Scientist: The target is ribosomal RNA large subunit methyltransferase H, from unclassified Gemmatimonadota: MRYHVVALGGKRSRMKSAALRAACDEYLTRIRHYAKIEEQEGTVTRIPEKSRVIALTARGEGWSSLQLAELVGRWEMEGRDVTFVIGDAEGLPADVLDRAERRWSLGPLTLPHEIARVVLYEQLYRAHTIRRGEKYHRG

The starting antibody Fv, numbered sequentially along each chain, is: VH: QVQLQESGPGLVKPSQTLSLTCSFSGFSLIRRSNLVGWIRQPSGKGLEWLAHIDSEDEKKYNPSLKSRLTISKDTSKNQVSLKITSVTAADTAVYFCARLLRLGRIFDSWGQGTLVTVSS VL: DIQMTQSTSSLSASVGDRVTITCRASQSVIIELNWYQQKPGKAVKLLIYWISNLQSGVPSRFSGSGSGTDYTLTISSLQQEDFATYFCQQSLGLPLTFGQGTKLEIK

In silico complex, binder last:
Amino acid sequence: MRYHVVALGGKRSRMKSAALRAACDEYLTRIRHYAKIEEQEGTVTRIPEKSRVIALTARGEGWSSLQLAELVGRWEMEGRDVTFVIGDAEGLPADVLDRAERRWSLGPLTLPHEIARVVLYEQLYRAHTIRRGEKYHRG
Amino acid sequence: QVQLQESGPGLVKPSQTLSLTCSFSGFSLIRRSNLVGWIRQPSGKGLEWLAHIDSEDEKKYNPSLKSRLTISKDTSKNQVSLKITSVTAADTAVYFCARLLRLGRIFDSWGQGTLVTVSS
Amino acid sequence: DIQMTQSTSSLSASVGDRVTITCRASQSVIIELNWYQQKPGKAVKLLIYWISNLQSGVPSRFSGSGSGTDYTLTISSLQQEDFATYFCQQSLGLPLTFGQGTKLEIK
Repeated sequence: MRYHVVALGGKRSRMKSAALRAACDEYLTRIRHYAKIEEQEGTVTRIPEKSRVIALTARGEGWSSLQLAELVGRWEMEGRDVTFVIGDAEGLPADVLDRAERRWSLGPLTLPHEIARVVLYEQLYRAHTIRRGEKYHRG
Repeated sequence: QVQLQESGPGLVKPSQTLSLTCSFSGFSLIRRSNLVGWIRQPSGKGLEWLAHIDSEDEKKYNPSLKSRLTISKDTSKNQVSLKITSVTAADTAVYFCARLLRLGRIFDSWGQGTLVTVSS
Repeated sequence: DIQMTQSTSSLSASVGDRVTITCRASQSVIIELNWYQQKPGKAVKLLIYWISNLQSGVPSRFSGSGSGTDYTLTISSLQQEDFATYFCQQSLGLPLTFGQGTKLEIK
């Protein structure tokens, strides 16, 4: 199984903060001990045709870290690649919403897209540590 | 307004092939968001998912019956068909078709069902 | 396969009662748990999707809850039209599977 993270909006979706870029890179490095992960900025054509699509949206479902860990376990067992799609300022296009198997909210607060990416990567790493009984997750 | 209706033979002899057709309106199998599935219910028993098909002609079958099932669609006619080969009395049931939403895999609209009896 | 178990096959109640129907999964279905209503001779009706979301047109007396492996459907004040069979269904994995059903009868 491989993760794909597709940030829609091309140049506008690029991370500008060096500190937040470094935080994302740290968690990507940690995730790569457990799974392959690719990050891309671009259009819907970056979304692999056979992958499971999870649309990130404020109007999505709320998942606990334990629930995400259970989902990760099922995704690993099924072997399909998983694509997280992050919309631009205009939201998610209809063809992404039509393909989405789940819509996921990272929480009830409004987050800037750069912070939302850090949260996504931290939660994916956390989910993998929960799956393996590692002591990173304490709640 | 989403509507689905099953049609089938009513009575089928053992060892024959059971053929069912689902005709639907209010949606189409053009967009990836909609699928059509088949579920059956033997008398006095629970519901059993059989198969479903999407707009890209991807087909999924219940493994317990997979060798006997064939699902197909005709997108222009808004129809989905199911065939069950080599039927026995255990295949006597009410057969439903339903819309399956890709988001969450939820059966949000069902037909009224059609009874199929397998009897010699 | 994910097995769904409704340990109570039949439940008697009176109009106005609060009724709880339970469903257990053989493993966590996370949030992918739906509830359906079936009346004799009628199409099956979706009531609740993703544990607790009411389908459009479903009365607010219906509610769903649960987590892990244990899920419930609650009817807060039973009405005459609510006597039916209720099924839980998981959509997390194929094959899609249903509970055996709980028939709600007039006491």

All structures and binding effects here are predictions, so experiments might show something different.

What does aspartate in place of heavy Leu103, in CDR-H3, do?

Colleague: Computed binding goes down sharply. The leucine lies against target strand residues Arg102 and Arg103, while the mutant cannot be placed reliably. Despite those positive neighbours, nonpolar bulk appears more useful here than a negative charge.

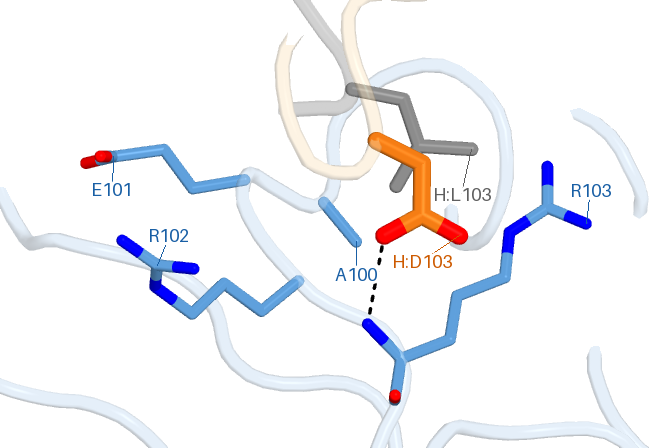
Aspartate in place of heavy Leu103, with the old side chain gray, the new one orange, and target residues Ala100 to Arg103 blue. Each close-up shows one of several predicted models, with close polar atoms joined by dashes; the text follows the consensus of the predictions, so the two can differ.

Scientist: What about aspartate in place of heavy Arg102, with isoleucine in place of light Trp50 in CDR-L2?

Colleague: Predicted binding is reduced. The arginine rests against target Arg99 and Glu101, and the tryptophan against target Glu61. The mutant's position is uncertain, and either change could be responsible.

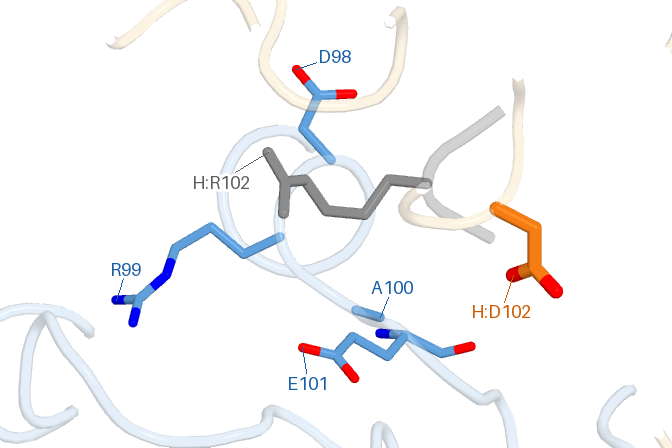
Aspartate in place of heavy Arg102, overlaid on the earlier pose near target Arg99 and Glu101.

Scientist: And threonine in place of heavy Arg32 in CDR-H1, plus tyrosine in place of light Ser28 in CDR-L1?

Colleague: That pair greatly reduces predicted binding. The arginine forms a salt bridge with target Glu49, and the serine a hydrogen bond with target Glu70. Both may be lost, though there is no dependable mutant structure to confirm it.

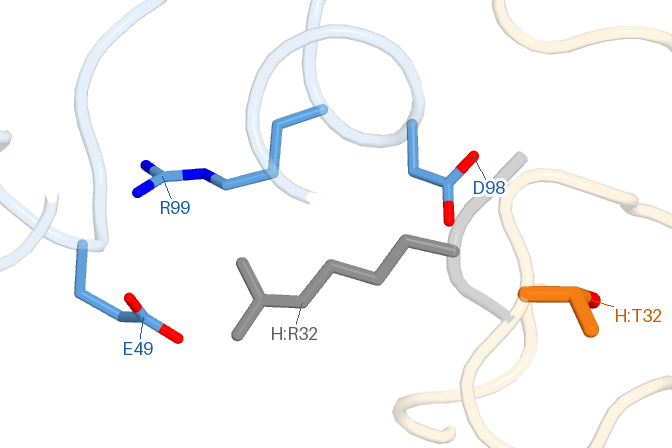
Threonine in place of heavy Arg32, overlaid on the earlier pose near target Glu49, Asp98 and Arg99.

Scientist: Suppose the light chain has glycine in place of Ser28 and, in CDR-L3, tyrosine in place of Leu92?

Colleague: Computed binding goes far down, with no clear docking arrangement. Glycine lacks the hydroxyl that bonds to target Glu70, and tyrosine may be too bulky where leucine meets target Arg74.

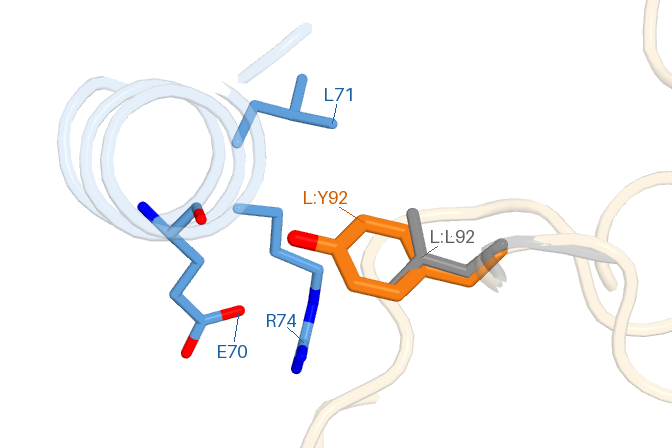
Tyrosine in place of light Leu92, overlaid on the earlier pose near target Glu70, Leu71 and Arg74.

Scientist: How does isoleucine in place of light Leu92 fare?

Colleague: Predicted binding is improved, and this mutant replaces the start as the running best. Isoleucine keeps the contact with target Arg74, and heavy Arg32 gains one with target Asp98. Branching nearer the backbone may fit better against the helix carrying Arg74.

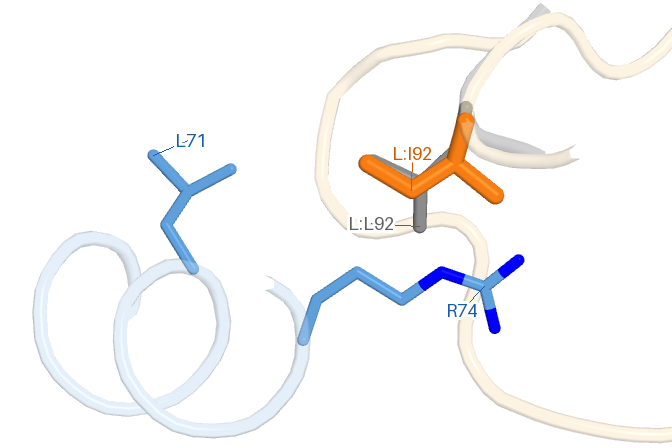
Isoleucine in place of light Leu92, beside target Leu71 and Arg74.

Scientist: What follows from lysine in place of heavy Leu103 and tyrosine in place of light Trp50?

Colleague: Computed binding goes down. Lysine loses leucine's contact with target Arg102 and brings a positive charge against target Arg103, which suggests repulsion. Tyrosine meets target Glu61, whereas Trp50 has no steady contact in the running best, but the two effects cannot be separated.

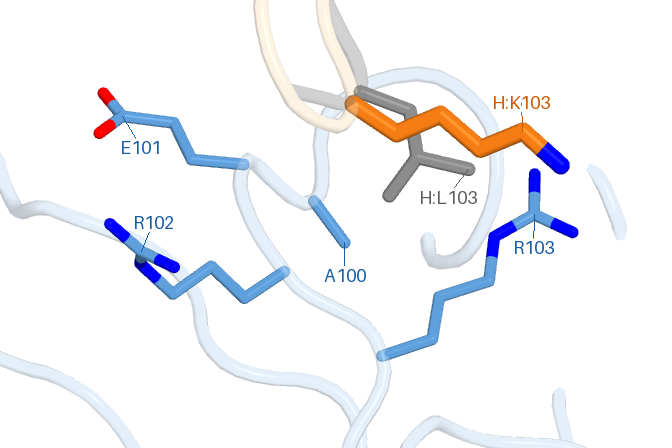
Lysine in place of heavy Leu103, beside target Arg102 and Arg103.

Scientist: What about alanine in place of light Ser28?

Colleague: It reduces predicted binding. The hydrogen bond to target Glu70 disappears, and alanine only grazes that residue and target Arg74. The hydroxyl seems to matter, since a new salt bridge between heavy Glu58 and target Arg80 does not compensate.

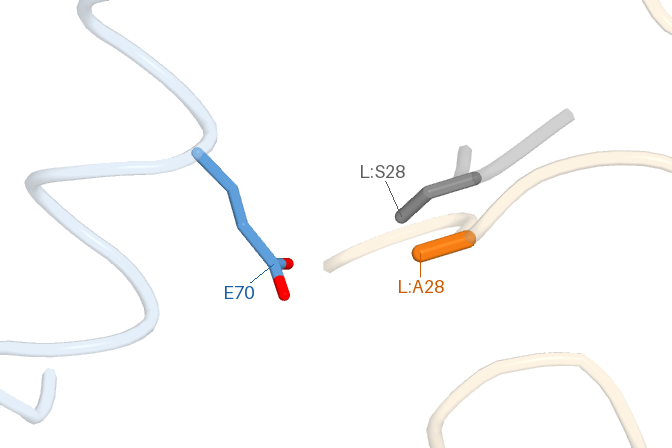
Alanine in place of light Ser28, beside target Glu70.

Scientist: And methionine in place of heavy Arg105 in CDR-H3, with lysine in place of light Asn53 in CDR-L2?

Colleague: Computed binding goes up, and both changes join the running best. Arg105 sits near the like charge of target Arg52, whereas methionine is neutral and has no steady partner. Lysine forms a salt bridge with target Glu61, where asparagine has no lasting contact. Less repulsion, more attraction or both could explain the gain.

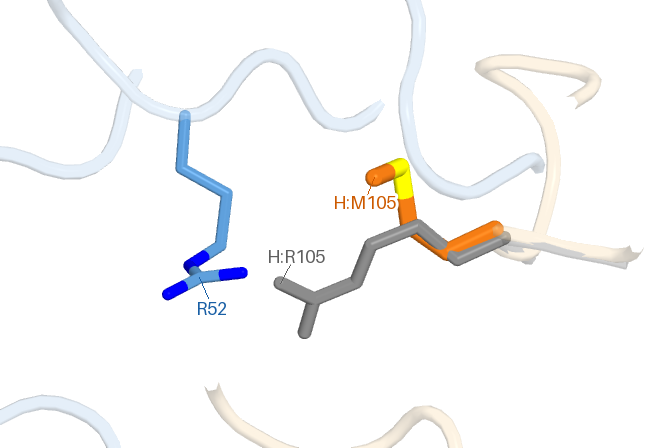
Methionine in place of heavy Arg105, shown with target Arg52.

Scientist: What does asparagine in place of heavy Gly104 do?

Colleague: Predicted binding is greatly reduced, and the complex has no trustworthy arrangement. Glycine's backbone forms a hydrogen bond with the backbone of target Glu101. That close approach may leave no room for asparagine, or need a conformation that glycine adopts more easily.

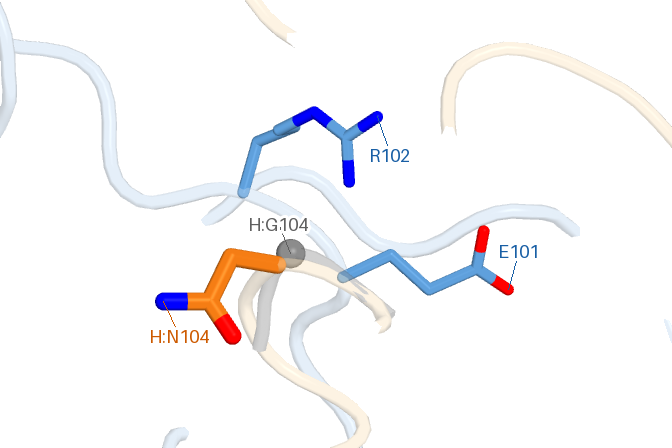
Asparagine in place of heavy Gly104, overlaid on the earlier pose near target Glu101 and Arg102.

Scientist: How about tyrosine in place of heavy Arg32 and glutamine in place of light Ile92?

Colleague: Computed binding goes down steeply, leaving the placement unresolved. Tyrosine cannot reproduce arginine's salt bridge with target Glu49, and polar glutamine may suit the hydrocarbon stem of target Arg74 less well than isoleucine.

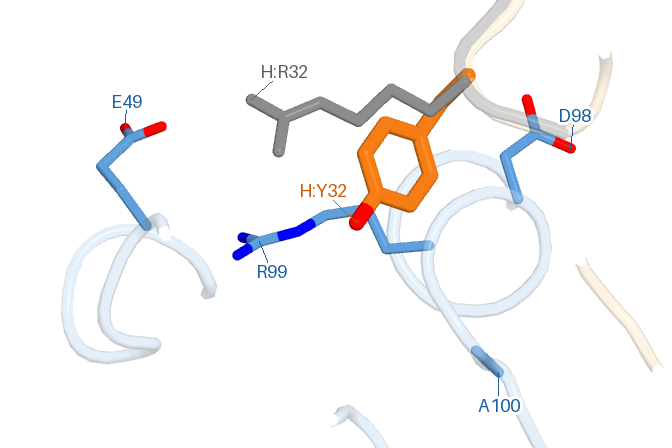
Tyrosine in place of heavy Arg32, overlaid on the earlier pose near target Glu49, Asp98 and Arg99.

Scientist: And arginine in place of light Lys53?

Colleague: Predicted binding is essentially unchanged, so lysine stays. Both form a salt bridge with target Glu61, suggesting that either positive side chain serves.

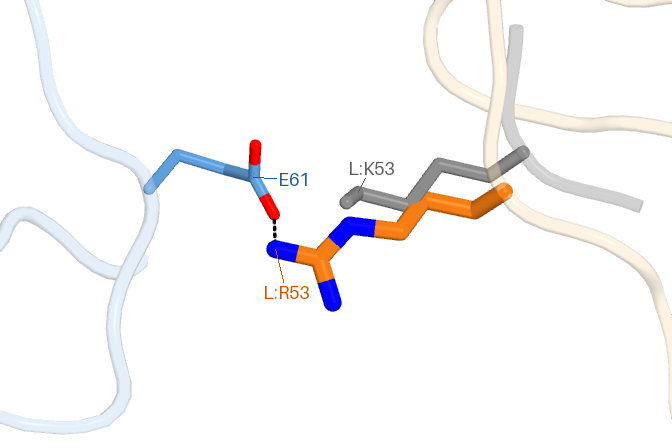
Arginine in place of light Lys53, beside target Glu61.

Scientist: What happens with threonine in place of heavy Ser33 and alanine in place of light Gly93?

Colleague: There is a large reduction in predicted binding. Serine nestles against target Asp98 with a hydrogen bond between their backbones. Threonine makes a different hydrogen bond there, and heavy Arg31 loses its packing against Asp98. Alanine, like glycine, only brushes target Arg74 and Glu78. The contacts suggest a disturbed CDR-H1, although neither change is isolated.

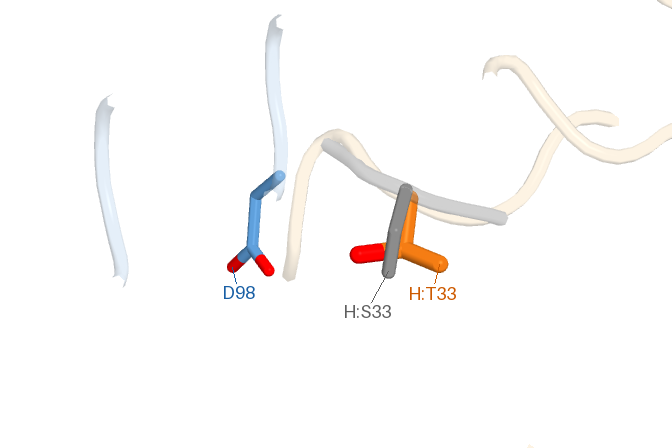
Threonine in place of heavy Ser33, beside target Asp98.

Scientist: What about histidine in place of light Ile31, in CDR-L1?

Colleague: Computed binding stays about level, and isoleucine is kept. Histidine trades contact with target Trp63 for packing and a hydrogen bond with target Glu61, while light Ile30 gains a backbone hydrogen bond to target Arg102. However, Glu61 loses light Trp50 and lies near the negative light Glu32, so gains and losses may cancel.

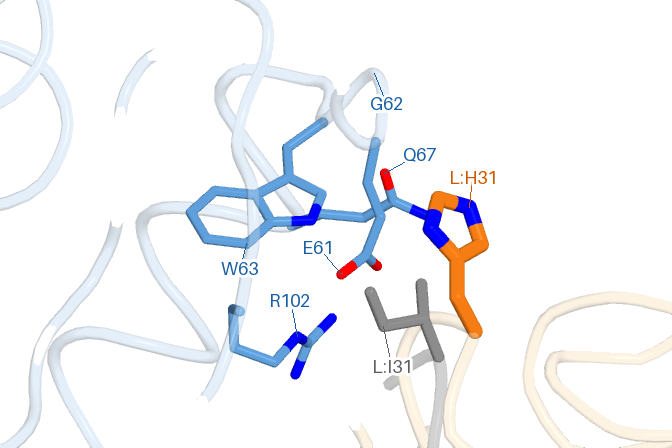
Histidine in place of light Ile31, near target Glu61, Trp63 and Arg102.

Scientist: And aspartate in place of light Glu32?

Colleague: This improves predicted binding and becomes the running best. The salt bridge with target Arg102 remains, while glutamate's packing against it goes. The shorter side chain may give up less freedom on pairing, but the contacts alone do not explain the gain.

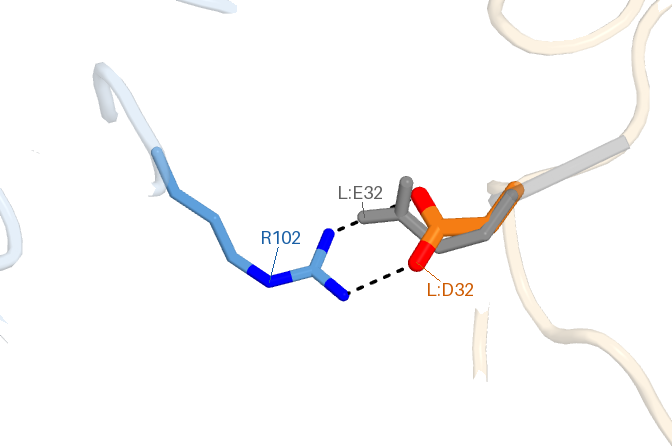
Aspartate in place of light Glu32, beside target Arg102.

Scientist: How does histidine in place of heavy Arg102 compare?

Colleague: Computed binding goes down. Histidine still lies against target Arg99 and Glu101 and adds a hydrogen bond to the Arg99 backbone, so the contacts offer no clear reason. Arginine's reach or charge may matter.

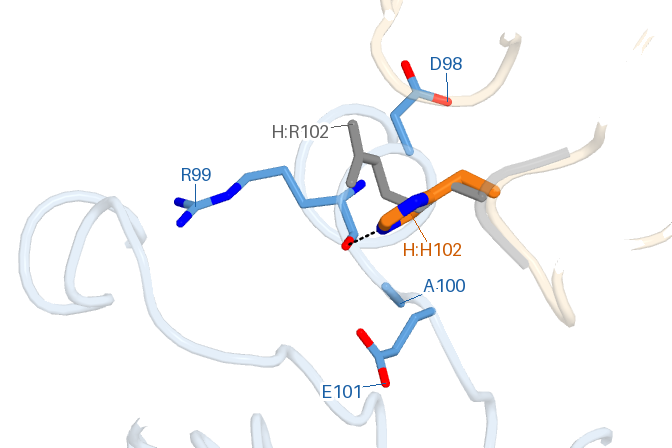
Histidine in place of heavy Arg102, beside target Arg99 and Glu101.

Scientist: Suppose the heavy chain has histidine in place of Arg31 and glycine in place of Leu103?

Colleague: Predicted binding is reduced by a wide margin. Histidine touches target Asp98 without arginine's salt bridge. Glycine gives up leucine's packing against target Arg102 and Arg103, merely skimming target Glu61 and Glu101. Heavy Arg32 also loses its salt bridge to target Glu49, and hydrogen bonds around Asp98 rearrange, so the cost may be shared.

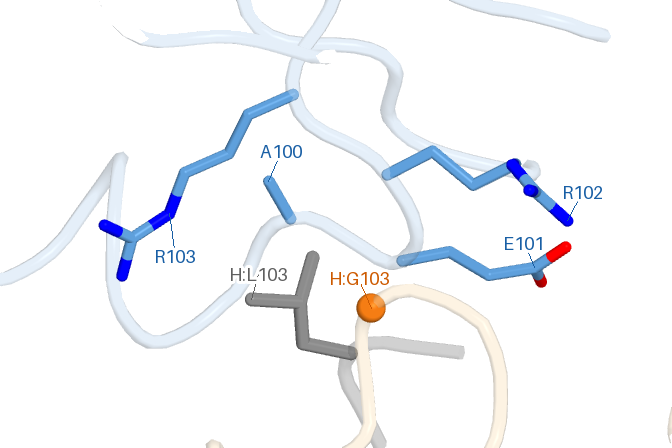
Glycine in place of heavy Leu103, near target residues Ala100 to Arg103.

Scientist: Which design is best overall?

Colleague: It has methionine in place of heavy Arg105 and, in the light chain, aspartate in place of Glu32, lysine in place of Asn53 and isoleucine in place of Leu92. Predicted binding is greatly improved over the start, and the interface is modelled with confidence.

Its sequence is: VH: QVQLQESGPGLVKPSQTLSLTCSFSGFSLIRRSNLVGWIRQPSGKGLEWLAHIDSEDEKKYNPSLKSRLTISKDTSKNQVSLKITSVTAADTAVYFCARLLRLGMIFDSWGQGTLVTVSS VL: DIQMTQSTSSLSASVGDRVTITCRASQSVIIDLNWYQQKPGKAVKLLIYWISKLQSGVPSRFSGSGSGTDYTLTISSLQQEDFATYFCQQSIGLPLTFGQGTKLEIK

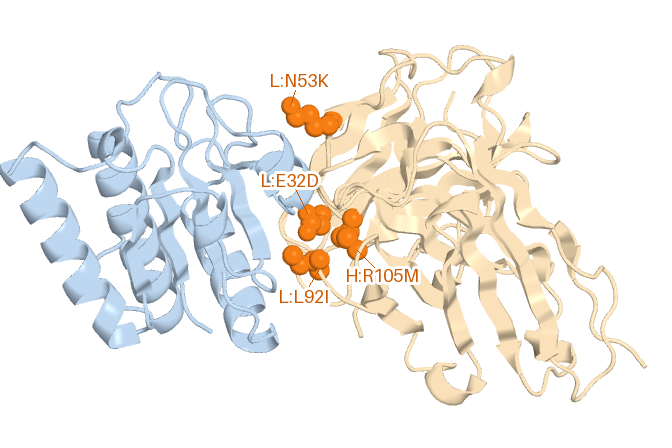
The final complex, with the target pale blue, the binder pale orange and side chains differing from the start as orange spheres.

Scientist: What does this target want from a binder?

Colleague: Along target residues 98 to 103, the predictions favor heavy Arg31 and Ser33 at target Asp98, followed by a CDR-H3 with long, positive Arg102, nonpolar Leu103 and a backbone-bonding Gly104. They also favor heavy Arg32 paired with target Glu49, and a short acid at light 32 paired with target Arg102.

On the helix spanning target Gln67 to Arg74, they favor the hydroxyl of light Ser28 and the branched light Ile92. Light Ile30 also lies there but is never varied. Light 31 tolerates isoleucine or histidine. A neutral heavy 105 and a positive light 53 are favored together, though the Lys53 salt bridge is not among the final contacts, where light Trp50 meets target Glu61.

The predictions argue against charge at heavy 103, bulk at heavy 104, histidine at heavy 102 and losing the light Ser28 hydroxyl. Altering heavy 31 to 33 also looks costly, though that evidence comes only from paired changes.